# An antibody against a TNase-like domain, mutation by mutation

The surface this antibody covered was a stretch of beta strands and neighbouring loops, where acidic and basic side chains lay among hydrophobic patches. It belonged to our target, a TNase-like domain-containing protein from Acidimicrobiia.

The target sequence: MTAPTAGPVEANAVVDFVVDGDTIDVIVDGREERVRLTGIDTPELARRDTGATAECFGEEATAFTTSLLPIGTPVRLERDVEGRDDYGRLLAYVYRADDGIFVNYEIVRQGYALPLTIPPNVTFSELMVDAARAAEADDAGLWSACAG

The starting antibody Fv: VH: EVQLQESGPSLVKPSQTLSLTCSVTGDSVSSQRWSWIRKFPGNKLEYMGYINLLGDTDYHPSLKSRISITRDTSKNQYYLQLNSVTTEDTATYYCASRKGEVWGAGTTVTVSS VL: DIVLTQSPATLSVTPGDSVSLSCRASQSIDYYIHWYQQKSHESPRLLIKYASTLQSGIPSRFSGSGSGTDFTLSINSVETEDFGMYFCQQDLDDLYTFGGGTKLEIK

Predicted structure:
């Protein structure tokens, strides 16, 4: 598992659908897999079942992730220590194959997610915290749109 | 706007192969996952399987030995083949888009001597 | 395999009543559940995805709730157009299993 680098990387999956800002479906090795983007937490969409309003910026986060990862986009999935959660979703860092963009980082850096570190998957915890601080300093995304 | 339309026989004899076609308009058959789903006379729905944007398939375990889903990108269609049918395969067959946002009208197939 | 059990099998109501339809999963599926309506002679229609997200064009009298194993579709003030079958479907594994359905009928 490596830190993001500039330039293309070898793809091992293809984007099939964006479920929400931090969850996507991919095709890997001829199988559909649900991926939870490791290290980040995007705002939740509205939940009418509790009467709670949407977390601020949830629809925007989903739209942003969709803009980064259109259906058919080749990606590289890299795991940390634990590769799956209790629901069987892949836990992965996601890189766009054609340009090497670290999608997890970019979502935080542009203000569409907060860091979320769940041990033992801690490899990029400091990177995500730094990305969030930079996004906050720039008033990016949720940092300007949401009261706070 | 995506539209789906099933076509094929309404009557198939036991032990024969059921072959159905789904015609896709408004989107490419290779642009997403497309599914076959059937509804039995008792209003029970069964997800039969899919073909994804890369052409990979996966099938309900009870059907794996006799089902095939294929596509033809030049005709913008995808197909269901179900071999060795019995009366238990009598159902209304639907094609559907990813996660069920768009369904075809359905085609009722009776398996009978 | 994940089994979805819907109850009641049939629910008879008068227009204007508010109702709740239950779907129970045999194991936790988080919020990966969808709700469909199917009226007589029509194809299924997606109402709710991911437990609570109301689909575009669906009346606001419909709502979904729950997480884990217990899920509910609620209809506030049933209208005559709402009678028909309601199905839940899980989207956690590649079986995409449907529940057995609840028939909503006029009393």
């Amino acid at each position: 598992m490596t830190a993001p680098t500039a330039g293309p990387v070898e793809a091992n999956a293809v984007v099939d659908f964006v479920v929400d800002g931090d969850t996507i479906d991919v095709i890997v090795d001829g199988r559909e897999e649900r991926v939870r983007l490791t290290g980040i937490d995007t705002p939740e969409l509205a939940r009418r079942d509790t009467g709670a309003t949407a977390e601020c910026f949830g629809e925007e986060a989903t739209a942003f992730t969709t803009s980064l990862l259109p259906i058919g986009t080749p990606v590289r999935l890299e795991r940390d220590v634990e590769g799956r959660d209790d629901y069987g979703r892949l836990l992965a860092y996601v890189y766009r194959a054609d340009d090497g963009i670290f999608v997890n980082y970019e979502i935080v850096r542009q203000g569409y997610a907060l860091p979320l570190t769940i041990p033992p998957n801690v490899t990029f915890s400091e990177l995500m915290v730094d990305a969030a601080r930079a996004a906050e300093a720039d008033d990016a995304g949720l940092w300007s749109a949401c009261a706070g | 706007e995506v539209q789906l339309q099933e076509s094929g026989p309404s009557l198939v004899k036991p032990s024969q192969t059921l072959s159905l076609t789904c015609s896709v308009t408004g989107d490419s058959v290779s642009s997403q996952r497309w599914s076959w789903i059937r509804k039995f006379p008792g209003n029970k729905l069964e997800y039969m399987g899919y073909i994804n944007l890369l052409g990979d398939t996966d099938y309900h375990p009870s059907l794996k030995s006799r089902i095939s889903i294929t596509r033809d990108t030049s005709k913008n269609q995808y197909y269901l083949q179900l071999n060795s049918v019995t009366t238990e395969d009598t159902a209304t067959y639907y094609c559907a888009s990813r996660k069920g946002e768009v369904w075809g009208a359905g085609t009722t197939v009776t398996v009978s001597s | 395999d994940i089994v979805l059990t819907q109850s009641p099998a049939t629910l008879s109501v008068t227009p204007g009543d508010s109702v709740s339809l239950s779907c129970r999963a045999s194991q936790s599926i988080d919020y990966y559940i969808h709700w469909y309506q199917q009226k007589s002679h029509e194809s299924p229609r997606l109402l709710i995805k991911y437990a609570s997200t109301l689909q575009s064009g669906i009346p606001s009298r419909f709502s979904g709730s729950g997480s884990g194993t217990d899920f509910t579709l609620s209809i506030n003030s049933v209208e005559t157009e709402d009678f028909g079958m309601y199905f839940c479907q899980q989207d956690l594994d590649d079986l995409y299993t449907f529940g057995g359905g609840t028939k909503l009928e006029i009393k």

All structures and outcomes here were model predictions, and experiments might tell another story. Numbering ran sequentially along each chain, without an antibody scheme.

At the outset, the heavy chain covered target V14, F17 and I27 and nearby acids, while the light chain reached target V19, D20, R34, Y87 and R89. Each trial began from the best design so far, the incumbent.

## Light-chain D to H at position 30, Y to I at 32, Y to F at 50, L to F at 92

Light-chain D30 and L92 rested against target Y87, and light-chain Y50 against target V19. Light-chain Y32 lay against target R34 and R89, hydrogen-bonding to the latter.

Predicted binding, given these mutations, dropped sharply, and the incumbent stayed. No reliable binding arrangement emerged to show which mutation did the harm.

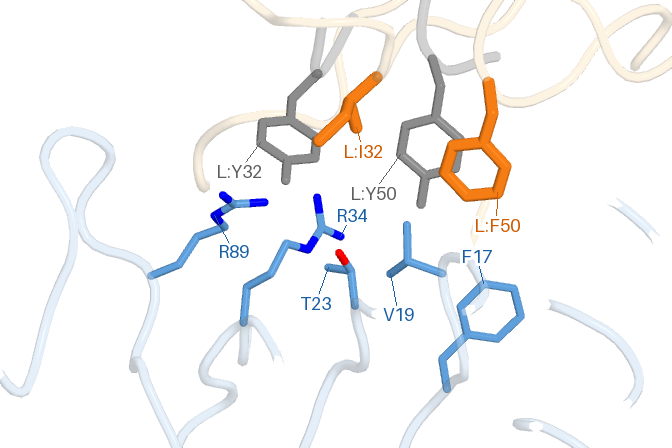
Light-chain Y to F at position 50 and Y to I at 32 near target V19, R34 and R89, with old side chains gray, new ones orange and target residues blue. In every panel, a dashed line is a polar contact in that particular model; the text follows the consensus of the predictions, so the two can differ.

## Heavy-chain L to A at position 53, light-chain Y to Q at 32

Heavy-chain L53 touched target D16 and I27, while light-chain Y32 met target R34 and R89.

In this model, the pair appeared to leave the antibody far worse at binding, and it was discarded. The antibody again could not be placed with confidence. Losing either the leucine's bulk or the aromatic ring might have been responsible.

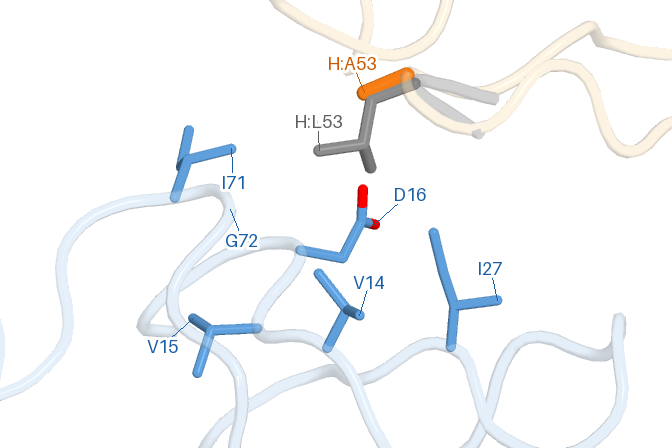
Heavy-chain L to A at position 53, overlaid on the earlier pose, near target D16, I27 and I71.

## Light-chain Y to R at position 31

The tyrosine made a hydrogen bond to target D20.

On this prediction, arginine would make binding stronger, and the variant became the incumbent. The hydrogen bond gave way to a salt bridge with the same aspartate, suggesting that this acid preferred a positive partner to a neutral hydroxyl.

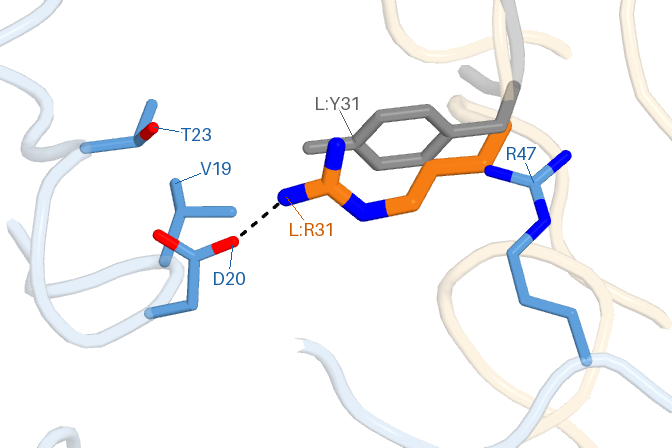
Light-chain Y to R at position 31 beside target D20.

## Heavy-chain S to T at position 30, light-chain D to S at 94

Neither original residue kept a steady contact with the target.

Under these mutations, the interface was predicted to become stronger, and both were kept. Heavy-chain T30 still had no lasting contact, while light-chain S94 just grazed target E32. Removing a negative charge near that glutamate may have eased repulsion, but neither mutation was tested alone.

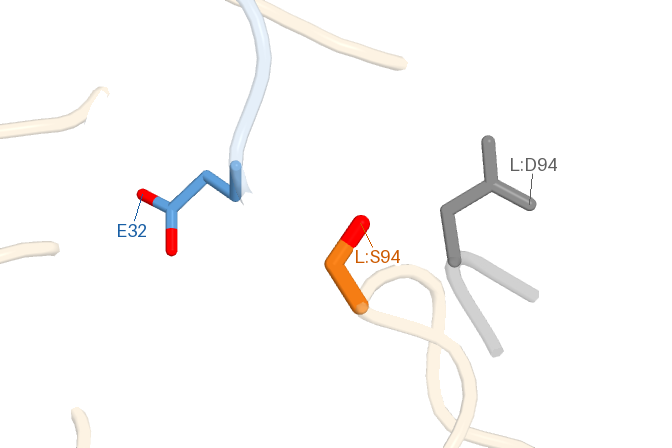
Light-chain D to S at position 94 near target E32.

## Light-chain D to E at position 30

The aspartate leaned on target Y87.

Computed binding, given glutamate, stayed about level, so the incumbent remained. The longer acid met the same ring and apparently gained nothing from its extra reach.

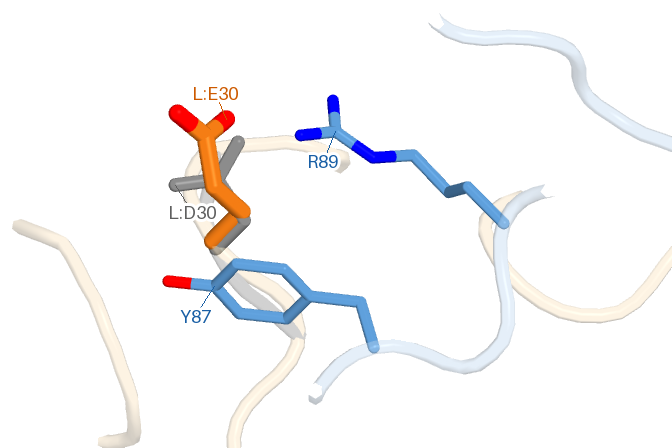
Light-chain D to E at position 30 near target Y87 and R89.

## Light-chain Y to F at position 50, L to M at 92

Light-chain Y50 covered target V19, and light-chain L92 met target Y87.

In this model, the mutations appeared to leave the antibody no better or worse at binding, and neither was kept. Both contacts survived, and the phenylalanine also reached target F17. The tyrosine's hydroxyl seemed dispensable, at least in this pairing.

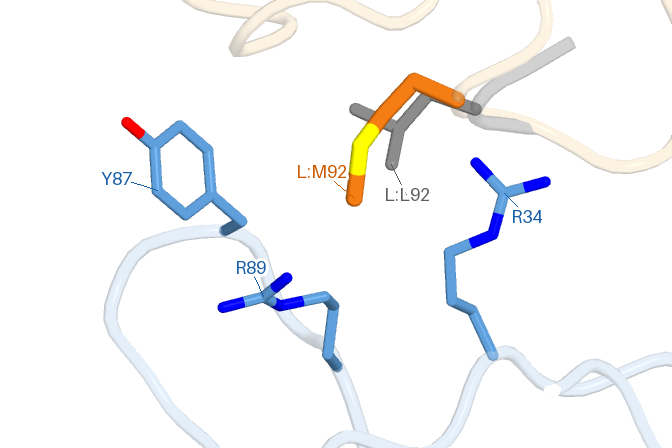
Light-chain L to M at position 92 near target R34, Y87 and R89.

## Heavy-chain K to E at position 99, light-chain S to T at 94

In the incumbent, heavy-chain K99 lay against target F17, and light-chain S94 brushed target E32.

On this prediction, the pair would make binding essentially no different, and the incumbent held. The glutamate still touched target F17, and the threonine settled against target E32. Notice that a charge reversal was tolerated, perhaps because the contact with the ring relied on side-chain carbons.

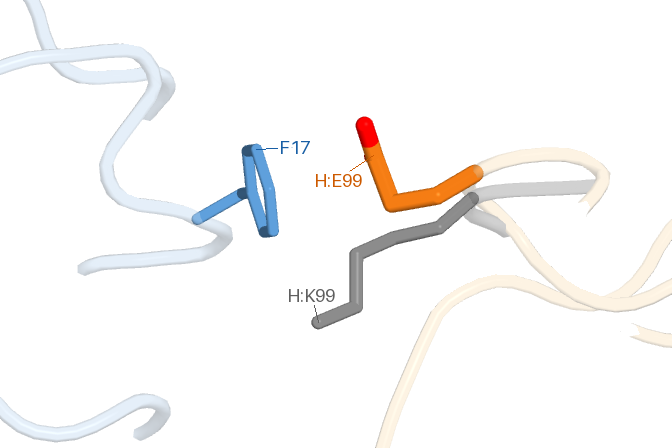
Heavy-chain K to E at position 99 beside target F17.

## Light-chain S to R at position 28, I to F at 29, R to Y at 31, Y to W at 50

Light-chain S28 and I29 only skimmed target Y87. Light-chain R31 paired with target D20, and light-chain Y50 covered target V19.

Under these mutations, the modelled interface became weaker, and the set was dropped. The larger residues at light-chain positions 28, 29 and 50 found no new partners, while the salt bridge reverted to a hydrogen bond. That reversal was a plausible cause, given arginine's earlier gain on its own.

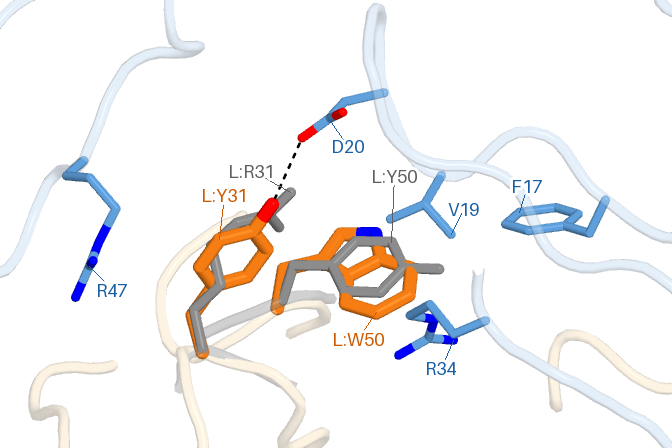
Light-chain Y to W at position 50 and R to Y at 31 near target V19 and D20.

## Heavy-chain L to F at position 53, K to I at 99; light-chain S to F at 28, L to T at 92

Heavy-chain L53 touched target D16, I27 and I71, and heavy-chain K99 touched target F17. Light-chain L92 rested on target Y87, which light-chain S28 scarcely reached.

Predicted binding, given this set, dropped, and the incumbent stayed. Heavy-chain F53 added target V14 and G72, light-chain F28 settled on target Y87, and heavy-chain R33 gained a salt bridge to target D16. But heavy-chain I99 let go of target F17, and light-chain T92 left target Y87. Heavy-chain Y50 and N52 also lost target E32, and the asparagine lost target I27. These losses may have outweighed the gains.

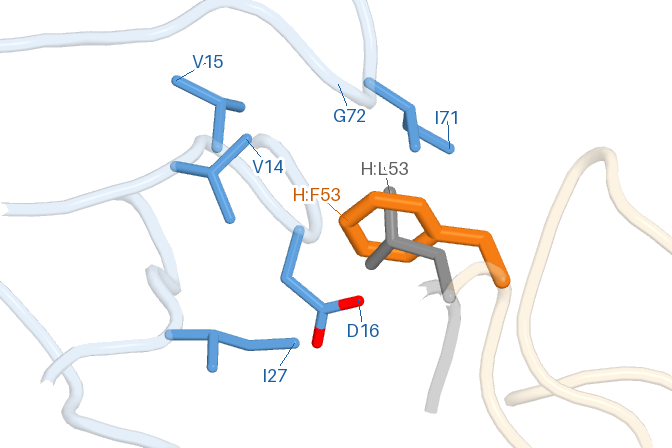
Heavy-chain L to F at position 53 among target V14, D16, I27, I71 and G72.

## Heavy-chain S to N at position 31; light-chain D to T at 30, R to S at 31, Y to K at 32

Heavy-chain S31 grazed target I71. Light-chain D30 met target Y87, light-chain R31 bridged to target D20, and light-chain Y32 engaged target R34 and R89.

In this model, the mutations appeared to leave the antibody much worse at binding, and none survived. There was no trustworthy pose to inspect. Chemically, though, serine could not keep the salt bridge, and lysine beside the target's arginines might have been repelled.

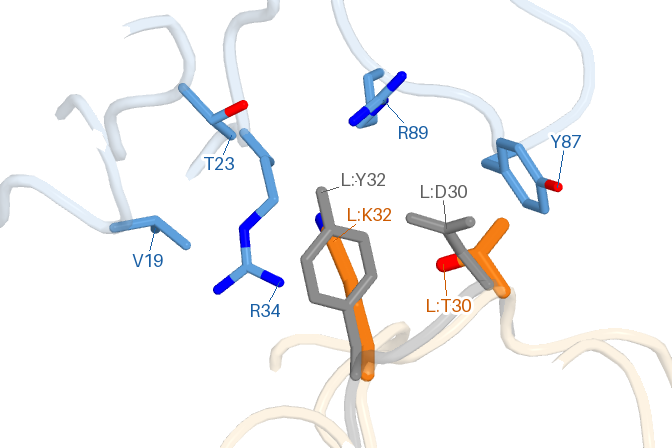
Light-chain Y to K at position 32 and D to T at 30, overlaid on the earlier pose, near target R34, Y87 and R89.

## Heavy-chain L to I at position 53, D to G at 56, K to D at 99; light-chain Q to V at 55

Heavy-chain L53 sat against target D16, I27 and I71, heavy-chain D56 against target G30, and heavy-chain K99 against target F17. Light-chain Q55 had no stable contact.

On this prediction, the combination would make binding stronger, and it became the incumbent. The isoleucine kept target I27 and I71, the new aspartate kept target F17, and neither glycine nor valine held a contact. Target D16 lost both its packing with heavy-chain position 53 and its salt bridge to heavy-chain R98. The contacts did not explain the gain.

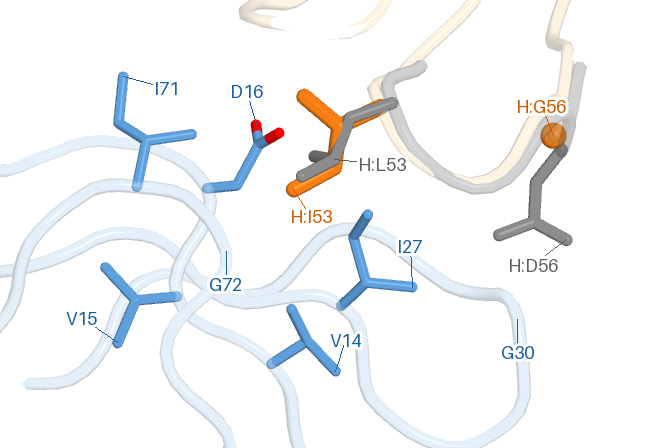
Heavy-chain L to I at position 53 and D to G at 56 near target D16, I27, G30 and I71.

## Heavy-chain R to T at position 33

The arginine formed a salt bridge with target E32.

Under this mutation, the interface was expected to become weaker, so arginine stayed. The threonine hydrogen-bonded to target D16, and heavy-chain R98 regained its bridge to that acid. Apparently neither made up for losing a long, positive partner for target E32.

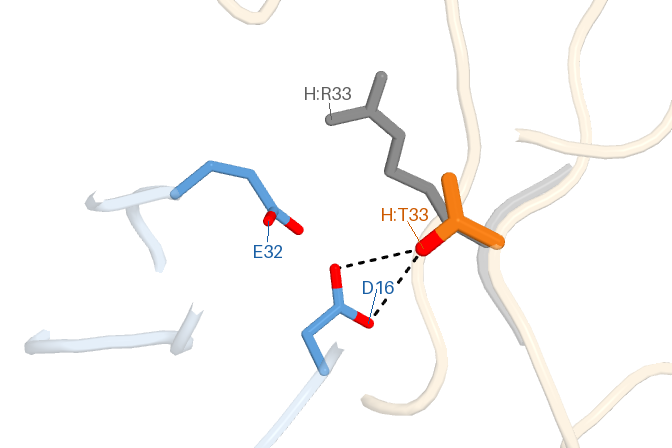
Heavy-chain R to T at position 33 near target D16 and E32.

## Heavy-chain L to F at position 54

The leucine nestled against target V14 and I27.

Modelled binding, given phenylalanine, fell, and the incumbent held. The ring touched the same residues, but heavy-chain N52 lost its hydrogen bond to target E32, and light-chain D91 came near the similarly charged target D25. The extra bulk may have shifted the antibody's seating.

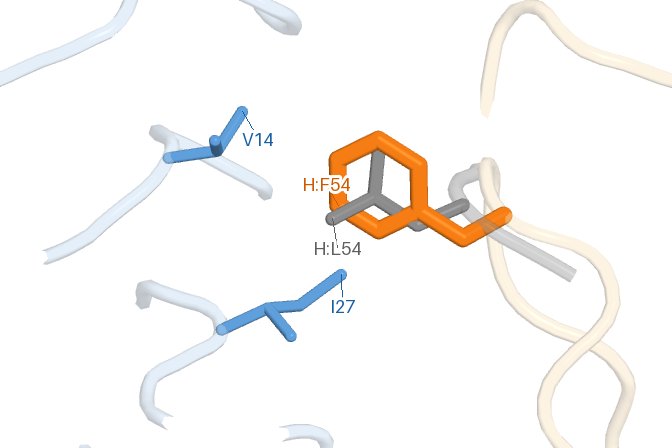
Heavy-chain L to F at position 54 beside target V14 and I27.

## Light-chain D to N at position 30

The aspartate still lay against target Y87.

In this model, asparagine appeared to leave binding neither better nor worse, and it was not adopted. It kept that contact, while heavy-chain R33 added packing against target E32. With glutamate also tolerated, neither charge nor exact length seemed important here.

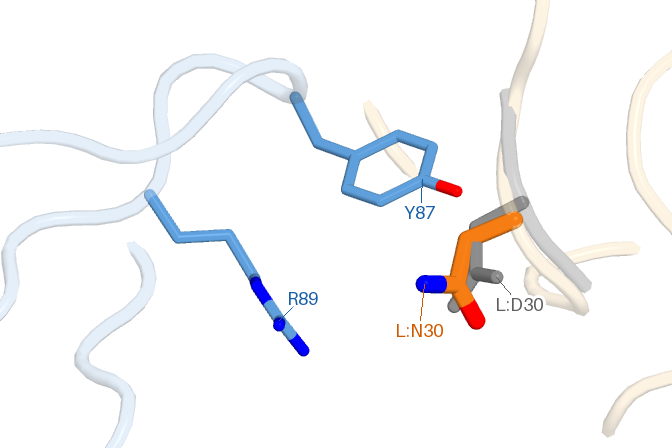
Light-chain D to N at position 30 near target Y87 and R89.

## Light-chain R to K at position 31, S to N at 94

Light-chain R31 paired with target D20, and light-chain S94 by now rested against target E32.

On this prediction, the pair would leave binding about the same, and the incumbent remained. Lysine preserved the salt bridge, supporting the idea that positive charge was what counted. The asparagine added a hydrogen bond to the backbone of target E32, while light-chain L92 slipped off target Y87.

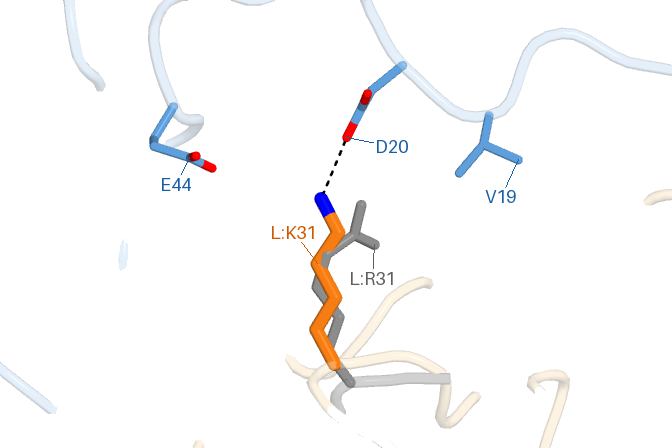
Light-chain R to K at position 31 near target V19, D20 and E44.

## Heavy-chain R to K at position 33; light-chain R to Y at 31, L to N at 92, S to H at 94

Heavy-chain R33 bridged to target E32, which light-chain S94 also touched. Light-chain R31 bridged to target D20, and light-chain L92 met target Y87.

Under these mutations, the predicted interface became far weaker, and the set was rejected. The lysine bridged to target D16, D25 and E32, and the histidine stayed against target E32. However, the tyrosine offered target D20 only a hydrogen bond, and the asparagine hardly reached target Y87. Those losses probably contributed, though no single mutation could be blamed.

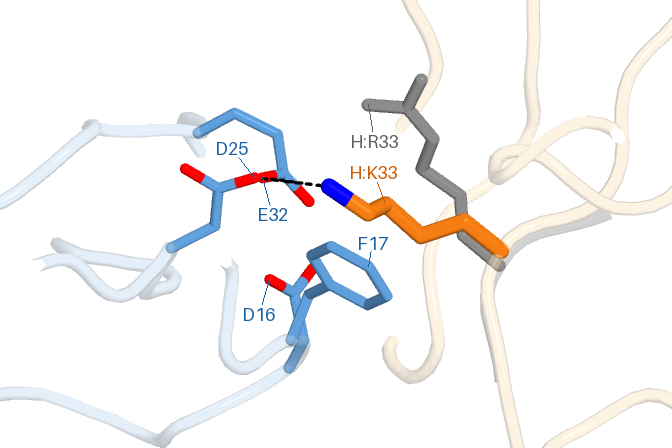
Heavy-chain R to K at position 33 among target D16, D25 and E32.

## The resulting design and the target's preferences

The best design overall was the last incumbent: VH: EVQLQESGPSLVKPSQTLSLTCSVTGDSVTSQRWSWIRKFPGNKLEYMGYINILGGTDYHPSLKSRISITRDTSKNQYYLQLNSVTTEDTATYYCASRDGEVWGAGTTVTVSS VL: DIVLTQSPATLSVTPGDSVSLSCRASQSIDRYIHWYQQKSHESPRLLIKYASTLVSGIPSRFSGSGSGTDFTLSINSVETEDFGMYFCQQDLDSLYTFGGGTKLEIK

It was predicted to bind far better than the starting antibody. Its heavy chain carried S to T at position 30, L to I at 53, D to G at 56 and K to D at 99. Its light chain carried Y to R at position 31, Q to V at 55 and D to S at 94.

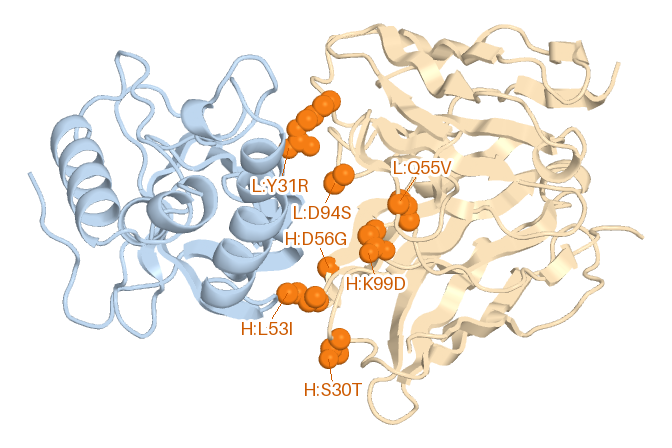
The final complex, with the target pale blue, the antibody pale orange and the mutated side chains as orange spheres.

So what did this target want? The predictions favored positive partners for its acids: arginine or lysine at light-chain position 31 for target D20, and arginine at heavy-chain position 33 for target E32. They favored branched aliphatic residues at heavy-chain positions 53 and 54, over target V14, I27 and I71. On evidence from combined mutations only, they also favored light-chain Y32 against target R34 and R89, a hydrophobic residue at light-chain position 92 for target Y87, and a small, neutral one at light-chain position 94.

Light-chain position 30 and heavy-chain position 99 tolerated changes of charge. What the predictions discouraged was replacing light-chain Y32, giving up the salt bridges to target D20 or E32, and crowding the hydrophobic patch with an aromatic ring at heavy-chain position 54.